# Side-chain changes in an antibody Fv against a MoaD/ThiS family protein

A binder at this site must cover exposed aromatic rings on a β-sheet while accommodating the charged and polar loops beside them, whose groups are costly to withdraw from water. The target is a MoaD/ThiS family protein from Chloroflexota, and the binder is an antibody Fv. All structures are computed models, and all binding outcomes are predictions drawn from them rather than measurements.

Target sequence: MKVNFYATLRAIVGTKTVEIDLNHGATIEHLVHAIVKRYPALREQLIDEQGNLQGHIHIFVNGRDVYYLEKDYKTPLQAEDRIDIFPPVGGGQTA

Starting design: VH: EVQLVQSGAEVKKPGSSVKVSCKASGGSVNKNAISWVRQAPGQGLEWMGVIFAILGFENYAQKFQGRVTITADESTSTAYMELSSLRSEDTAVYYCARGPYGSFGIGYWGQGTLVTVSS VL: NFMLTQPHSVSESPGKTVTISCTRSSGNIGRNYYQWYQQRPGSAPTTVIYENKPFPSGVPDRFSGSIDSSSNSASLTISGLKTEDEADYYCQSIDHRTAEGVFGGGTKLTVL

Here is the predicted structure of the unmutated complex.
Amino acid sequence: MKVNFYATLRAIVGTKTVEIDLNHGATIEHLVHAIVKRYPALREQLIDEQGNLQGHIHIFVNGRDVYYLEKDYKTPLQAEDRIDIFPPVGGGQTA
Amino acid sequence: EVQLVQSGAEVKKPGSSVKVSCKASGGSVNKNAISWVRQAPGQGLEWMGVIFAILGFENYAQKFQGRVTITADESTSTAYMELSSLRSEDTAVYYCARGPYGSFGIGYWGQGTLVTVSS
Amino acid sequence: NFMLTQPHSVSESPGKTVTISCTRSSGNIGRNYYQWYQQRPGSAPTTVIYENKPFPSGVPDRFSGSIDSSSNSASLTISGLKTEDEADYYCQSIDHRTAEGVFGGGTKLTVL
């Protein structure tokens, strides 16, 4: 699936868009851990010291913030889904 | 309950620019997506772009790239759309629209602003 | 960009049910959410369906949205038609690749 990074996250990754491959039935939590495994410099941005997802990161699935989805970070993903990840508060980024 | 109040109608000459304002009463323009959509006389709705200011996100329809700028001013709770190099084909009603929390979509619409470009 | 195709007009009698289609020209409709907007003559649009469900701000439950992957289309269904439902209706979806909003051409609903 395609994952888009913005602001400080984009600077760390070095590009806006990356392709992340996940197993069938993978969730947003699985995606975040796969991202951190591939880009270790993102760990403290996306995951706390206990290994839980940071509560103030904005992750959008097909234009909808995960926080407002019924299954939250347990939301199942599909290969054609668009993921947009923003850091907490403010970053001047244009599409 | 969300109200968007837009600036008044404008008459412009070809080659000039127009800047339409969109004030969110009782709320913020930075914490929700603000979209701009236009409608030429007798025609359908045409998406122009979106700003989600707290996220630092802007996106424009390819047709308007280079001519449109969408901005938001948090101190006045007002979003703006500026369209430059106006042509007669830009005569339309221009709408701002505000998305629900956590969405890039359109939920609440402004009343519209007629911009007439006449030679 | 893909296109969303709607019938130019539909008509139906009060109390009946009407369905307005919105067909995606290319690419799979997939898990896209569709919005539907109602526009009465001389007025701004209002949102009636958001993410395939009635918009929370006072939209009657007789308005519903659905997706049919086999026909690659979304539909707005209005049951118990009232004369006040006479309006133009626009579908909209977001292009995943560009994050642009894409509108259908609009459908004029006449309630006879």

Binder residues are labelled VH or VL and numbered sequentially along each chain, not by an antibody scheme. Each step is compared with the working design, the best variant up to that point.

## Step 1: VL isoleucine 94 to leucine

VL Ile94, in CDR-L3, has no persistent target contact. The leucine variant is predicted to engage the target more strongly than the starting design and is carried forward. Leucine rests against target Asn62, probably because branching farther from the backbone brings a methyl group within reach.

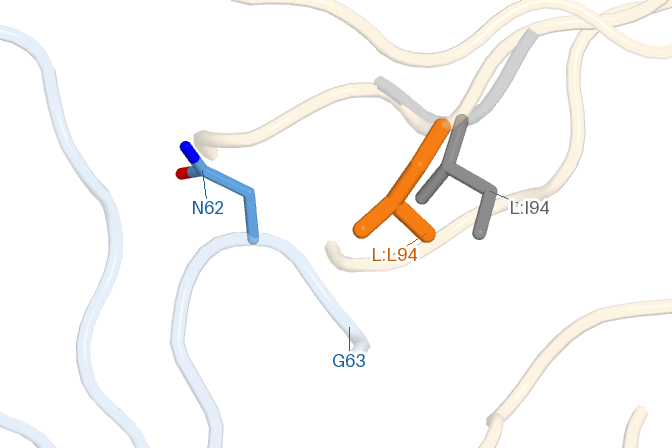
VL isoleucine 94 (gray) to leucine (orange), with target Asn62 and Gly63 in blue. Only one of the repeated predictions is pictured each time, with dashes for its possible hydrogen bonds; only those that persist from model to model count as bonds in the text.

## Step 2: VH leucine 55 to proline

VH Leu55, in CDR-H2, lies against target His58, Phe60 and Phe86. The predicted affinity of the proline variant comes out far behind the working design. No reliable complex emerges; proline plausibly distorts the loop and leaves the aromatic patch less covered.

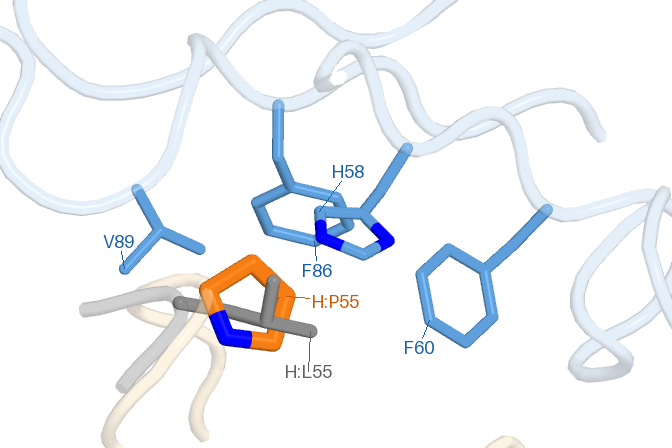
VH leucine 55 to proline, with target His58, Phe60, Phe86 and Val89.

## Step 3: VH leucine 55 to valine

Valine replaces the same leucine over target His58, Phe60 and Phe86. The expected effect on affinity is detrimental. Valine keeps these partners, so its shorter, β-branched side chain presumably fills the space among them less well.

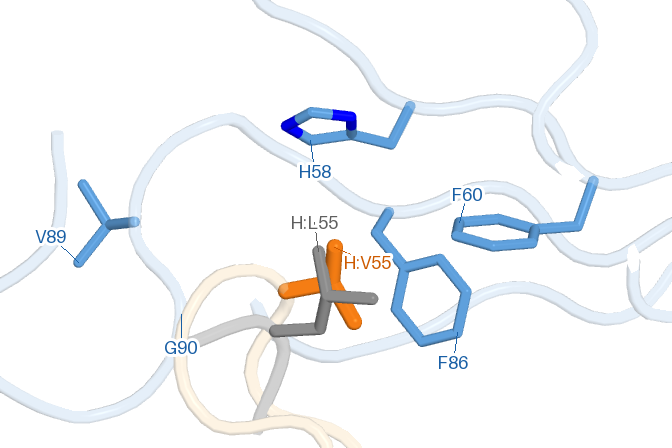
VH leucine 55 to valine, with target His58, Phe60 and Phe86.

## Step 4: VL glutamate 51 to alanine

VL Glu51, in CDR-L2, lies against target Arg64 and forms a salt bridge with it. The alanine variant is predicted to bind far less strongly than the working design. Its placement is uncertain, but removing the carboxylate likely deprives the arginine of its countercharge.

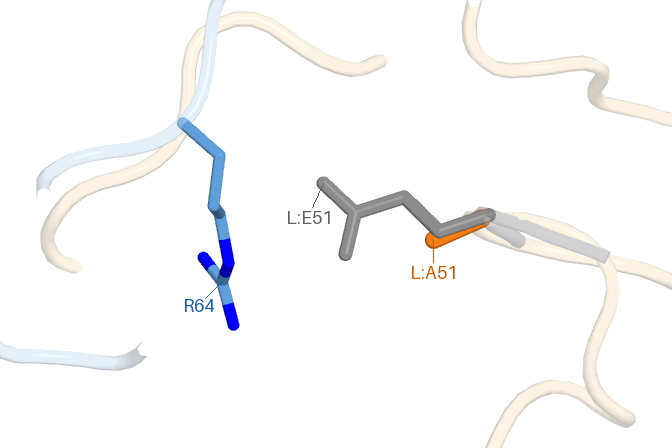
VL glutamate 51 to alanine, overlaid on the earlier pose, with target Arg64.

## Step 5: VH glycine 102 to histidine

The backbone of VH Gly102, in CDR-H3, hydrogen-bonds to target Arg64 and to the backbone of target Asp65. With histidine, the computed affinity falls behind the working design.

Histidine keeps the backbone bond to target Asp65, adds a side-chain bond to it, and touches both it and target Tyr68. The VL Arg31 backbone also bonds to target Asn62. However, the bond to target Arg64 disappears and VH Phe52 leaves target Phe60, suggesting that added bulk disturbs the surrounding fit.

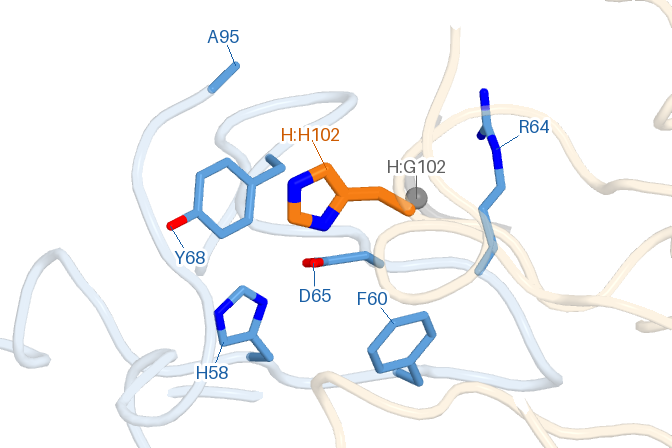
VH glycine 102 to histidine, with target Phe60, Arg64, Asp65 and Tyr68.

## Step 6: VL glutamate 51 to asparagine

A neutral amide replaces the carboxylate paired with target Arg64. The predicted effect on affinity is strongly detrimental. Asparagine still touches the arginine but forms no salt bridge, which implies that contact alone cannot replace charge.

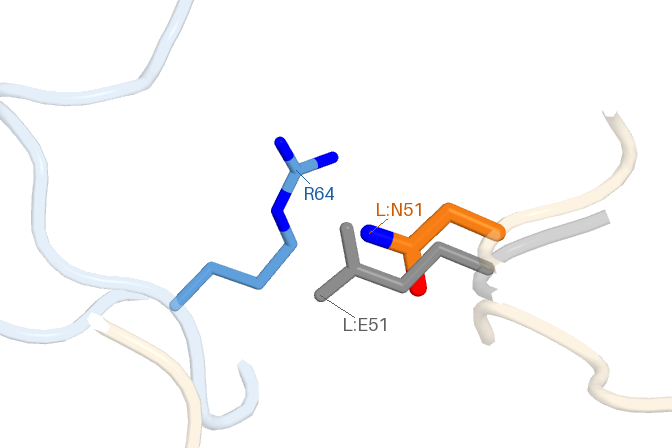
VL glutamate 51 to asparagine, with target Arg64.

## Step 7: VH phenylalanine 57 to lysine

VH Phe57, in CDR-H2, sits against target Tyr6 and Phe86. The lysine variant is expected to engage the target far less strongly than the working design. The model settles on no dependable arrangement, and a flexible cation is probably a poor substitute for a ring in this aromatic cluster.

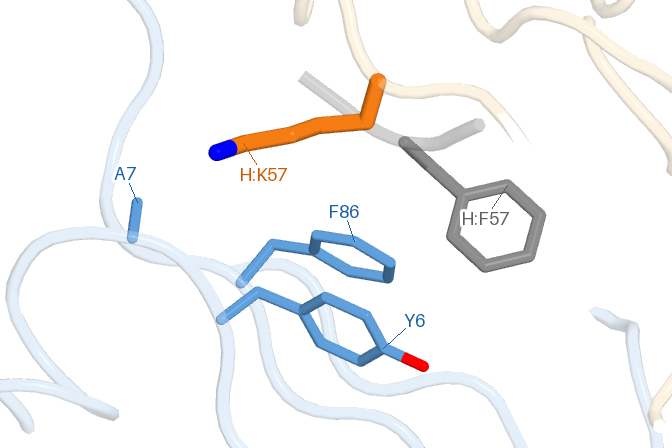
VH phenylalanine 57 to lysine, overlaid on the earlier pose, with target Tyr6, Ala7 and Phe86.

## Step 8: VH phenylalanine 57 to isoleucine

An aliphatic side chain replaces the ring that meets target Tyr6 and Phe86. The modelled affinity comes out far behind the working design, again without a trustworthy complex. Hydrophobicity alone seems insufficient, and the ring's flat face and reach likely matter.

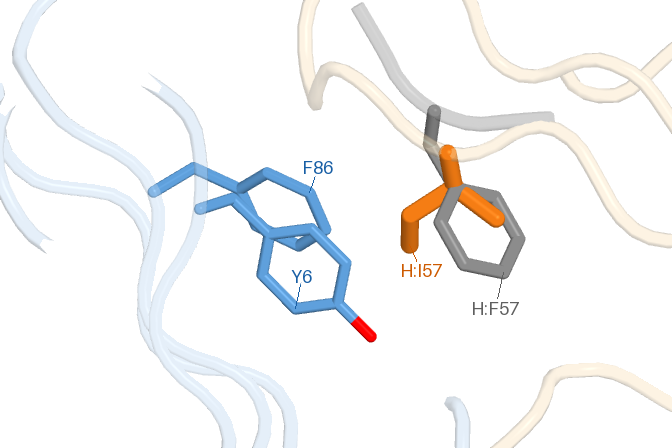
VH phenylalanine 57 to isoleucine, overlaid on the earlier pose, with target Tyr6 and Phe86.

## Step 9: VH glycine 102 to arginine

Arginine replaces the glycine whose backbone bonds to target Arg64 and Asp65. The computed effect on affinity is strongly detrimental. New contacts cannot be assigned reliably, though a long side chain may crowd this close approach between backbones.

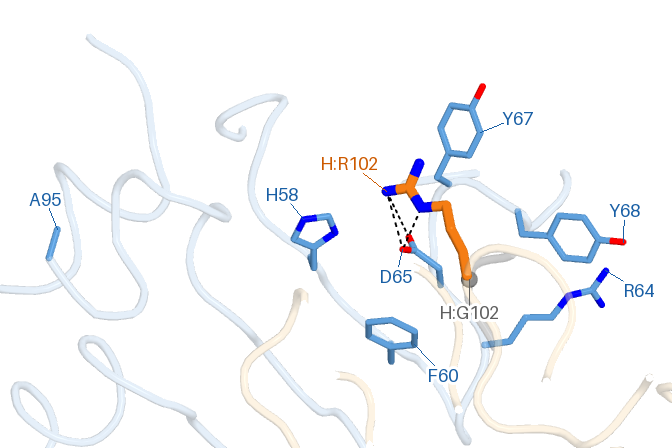
VH glycine 102 to arginine, with target Arg64, Asp65, Tyr67 and Tyr68.

## Step 10: VL histidine 96 to asparagine

VL His96, in CDR-L3, touches target Asn62 and Arg82, hydrogen-bonding to the former and, through its own backbone, to the latter. The asparagine variant is predicted to bind more strongly and becomes the working design.

Asparagine preserves these contacts and adds a hydrogen bond to the backbone of target Glu80, while the VL Arg31 backbone bonds to target Asn62. A smaller polar residue may fit these loops better, and the new bonds need not be the cause.

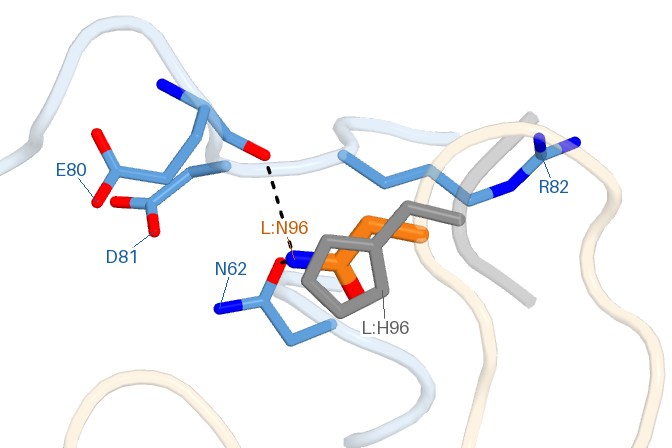
VL histidine 96 to asparagine, with target Asn62, Glu80, Asp81 and Arg82.

## Step 11: VL glutamate 51 to arginine

This change reverses the charge of the residue salt-bridged to target Arg64. The predicted affinity falls far behind the working design. No well-defined complex results, consistent with lost ion pairing and repulsion between the arginines.

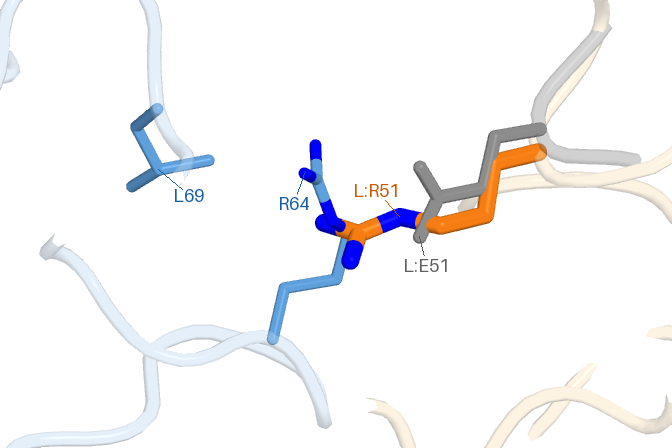
VL glutamate 51 to arginine, overlaid on the earlier pose, with target Arg64 and Leu69.

## Step 12: VL asparagine 96 to threonine

VL Asn96 hydrogen-bonds with target Asn62, Glu80 and Arg82. Little or no effect on affinity is expected from threonine, and asparagine stays.

Threonine retains only the packing and backbone bond with target Arg82. VL Tyr33 gains contact with target Asn62, while VL Arg31 loses its bond to that residue and its contact with target Glu80. Compact size therefore seems more important here than asparagine's particular hydrogen bonds.

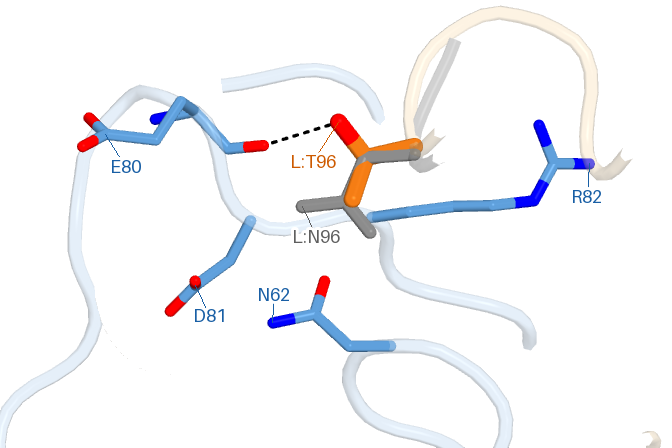
VL asparagine 96 to threonine, with target Asn62, Glu80, Asp81 and Arg82.

## Step 13: VH glycine 102 to arginine, in the VL Asn96 background

In the current working design, VH Gly102 shows only its backbone bond to target Asp65. The arginine variant is predicted to engage the target less strongly.

Arginine forms a salt bridge with target Asp65, hydrogen-bonds to target His58 and lies against target Asp65, Tyr67 and Tyr68. The backbone bond is lost and, as with histidine, VH Phe52 leaves target Phe60. The new contacts apparently fail to repay the disturbed fit.

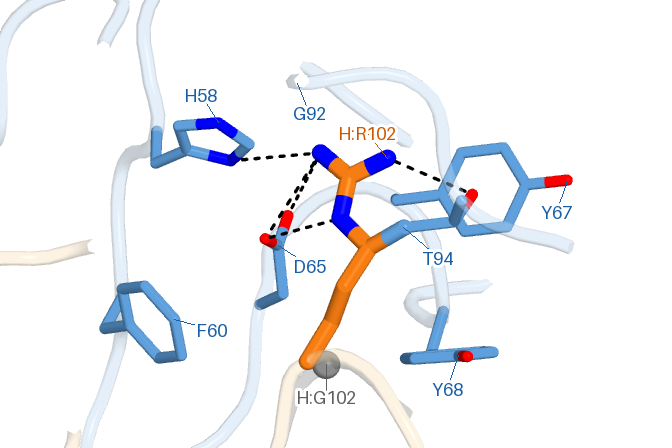
VH glycine 102 to arginine, with target His58, Phe60, Asp65, Tyr67 and Tyr68.

## Step 14: VL alanine 99 to valine

VL Ala99, in CDR-L3, touches target Arg82. With valine, the computed affinity comes out far behind the working design.

Valine keeps that contact, and the backbones of VH Tyr101 and Gly102 gain bonds to target Arg64. However, VL Leu94 parts from target Asn62, and VL Asn96 loses its bond to target Glu80. The extra bulk may push CDR-L3 out of position.

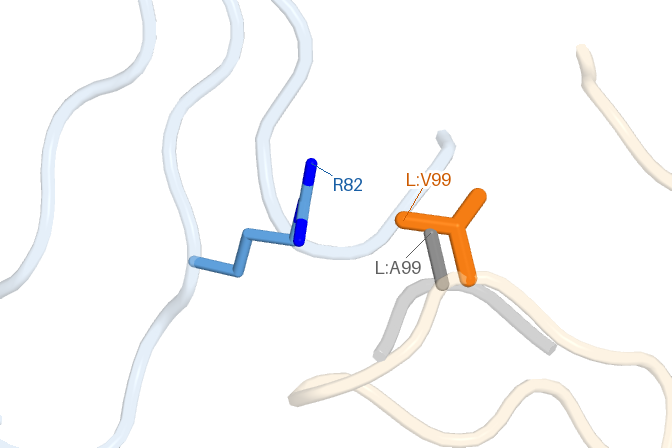
VL alanine 99 to valine, with target Arg82.

## Step 15: VL tyrosine 33 to lysine

VL Tyr33, in CDR-L1, rests against target Arg64. The predicted effect of lysine on affinity is strongly detrimental. Lysine finds no lasting contact, the binder shifts, and VL Arg31 loses its backbone bond to target Asn62. An aromatic ring likely suits the target arginine better than another positive charge does.

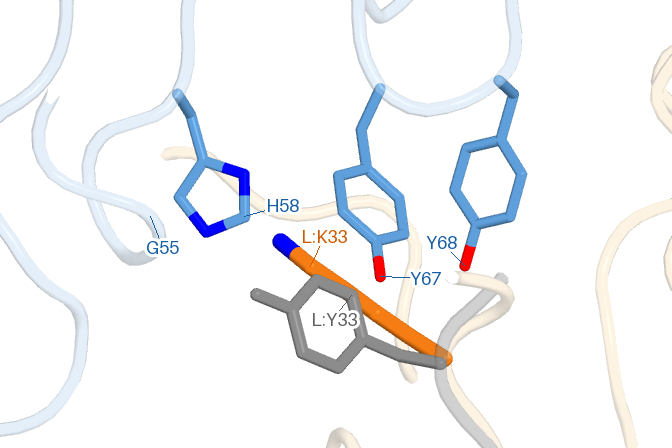
VL tyrosine 33 to lysine, with the earlier binder overlaid on the new pose and target Gly55, His58, Tyr67 and Tyr68.

## Step 16: VL tyrosine 34 to valine

VL Tyr34, in CDR-L1, makes no sustained target contact. The valine variant is predicted to bind more strongly and becomes the working design.

Valine also lacks a stable target contact. Elsewhere, VH Phe104 gains contact with target Asp84, and VL Arg97 loses a backbone bond to target Arg82. These contacts do not clearly explain the gain, which may reflect repacking within the Fv.

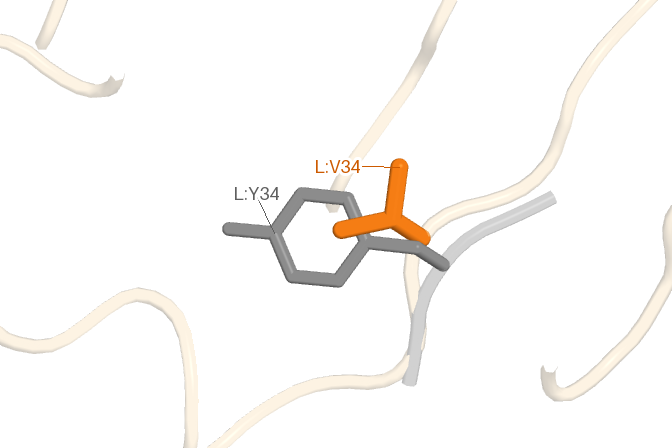
VL tyrosine 34 to valine, with no target residue near enough to draw.

## Step 17: VL glutamate 51 to aspartate

Aspartate shortens the acidic side chain that lies against and pairs with target Arg64. The predicted affinity comes out about even with the working design, and glutamate stays.

Aspartate keeps the salt bridge without the packing, while VL Tyr50 now touches and hydrogen-bonds to target Arg64. VH Tyr101 moves from target Leu69 to Tyr68, and VH Phe104 leaves target Asp84. Negative charge appears to matter more than side-chain length.

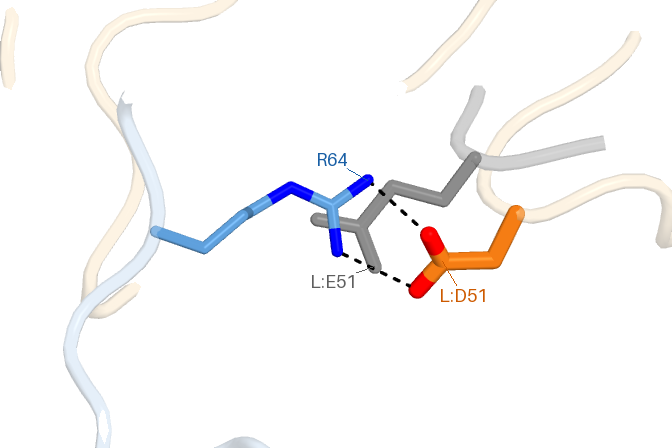
VL glutamate 51 to aspartate, with target Arg64.

## The final design

The best design carries VL isoleucine 94 to leucine, VL histidine 96 to asparagine and VL tyrosine 34 to valine. Its predicted affinity is far ahead of the starting design, and its interface is modelled with confidence.

Final design: VH: EVQLVQSGAEVKKPGSSVKVSCKASGGSVNKNAISWVRQAPGQGLEWMGVIFAILGFENYAQKFQGRVTITADESTSTAYMELSSLRSEDTAVYYCARGPYGSFGIGYWGQGTLVTVSS VL: NFMLTQPHSVSESPGKTVTISCTRSSGNIGRNYVQWYQQRPGSAPTTVIYENKPFPSGVPDRFSGSIDSSSNSASLTISGLKTEDEADYYCQSLDNRTAEGVFGGGTKLTVL

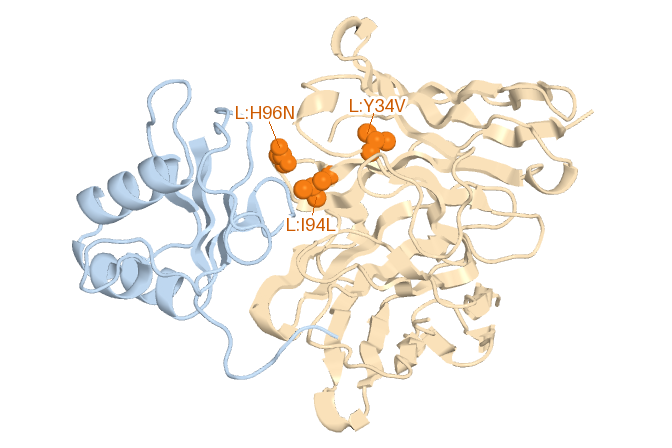
The final complex, with the target pale blue, the binder pale orange and side chains that differ from the start as orange spheres.

## What this target wants from a binder

The predictions favor well-fitted hydrophobic cover for target Tyr6, Phe60 and Phe86, supplied by VH Phe52, Leu55, Phe57 and Phe104. They prefer an aromatic ring at VH 57 to lysine or isoleucine, and leucine at VH 55 to valine or, especially, proline. Alongside this patch, VH Gly102 and Phe104 bond backbone to backbone with target Asp65 and Gly63, respectively. Glycine at VH 102 outranks bulky replacements even when they add contacts.

At target Arg64, the models favor an acid at VL 51, either glutamate or aspartate, and tyrosine over lysine at VL 33. Around target Asn62 and Arg82, they favor leucine at VL 94, a compact polar residue such as asparagine or threonine at VL 96, and a small alanine at VL 99. VL Arg31, which is never varied, supplies a salt bridge to target Asp81. Away from direct contact, valine outranks tyrosine at VL 34.

The predictions argue against neutralizing VL 51, placing positive charge beside target Arg64, reducing cover of the aromatic patch, or adding bulk at VH 102 or VL 99.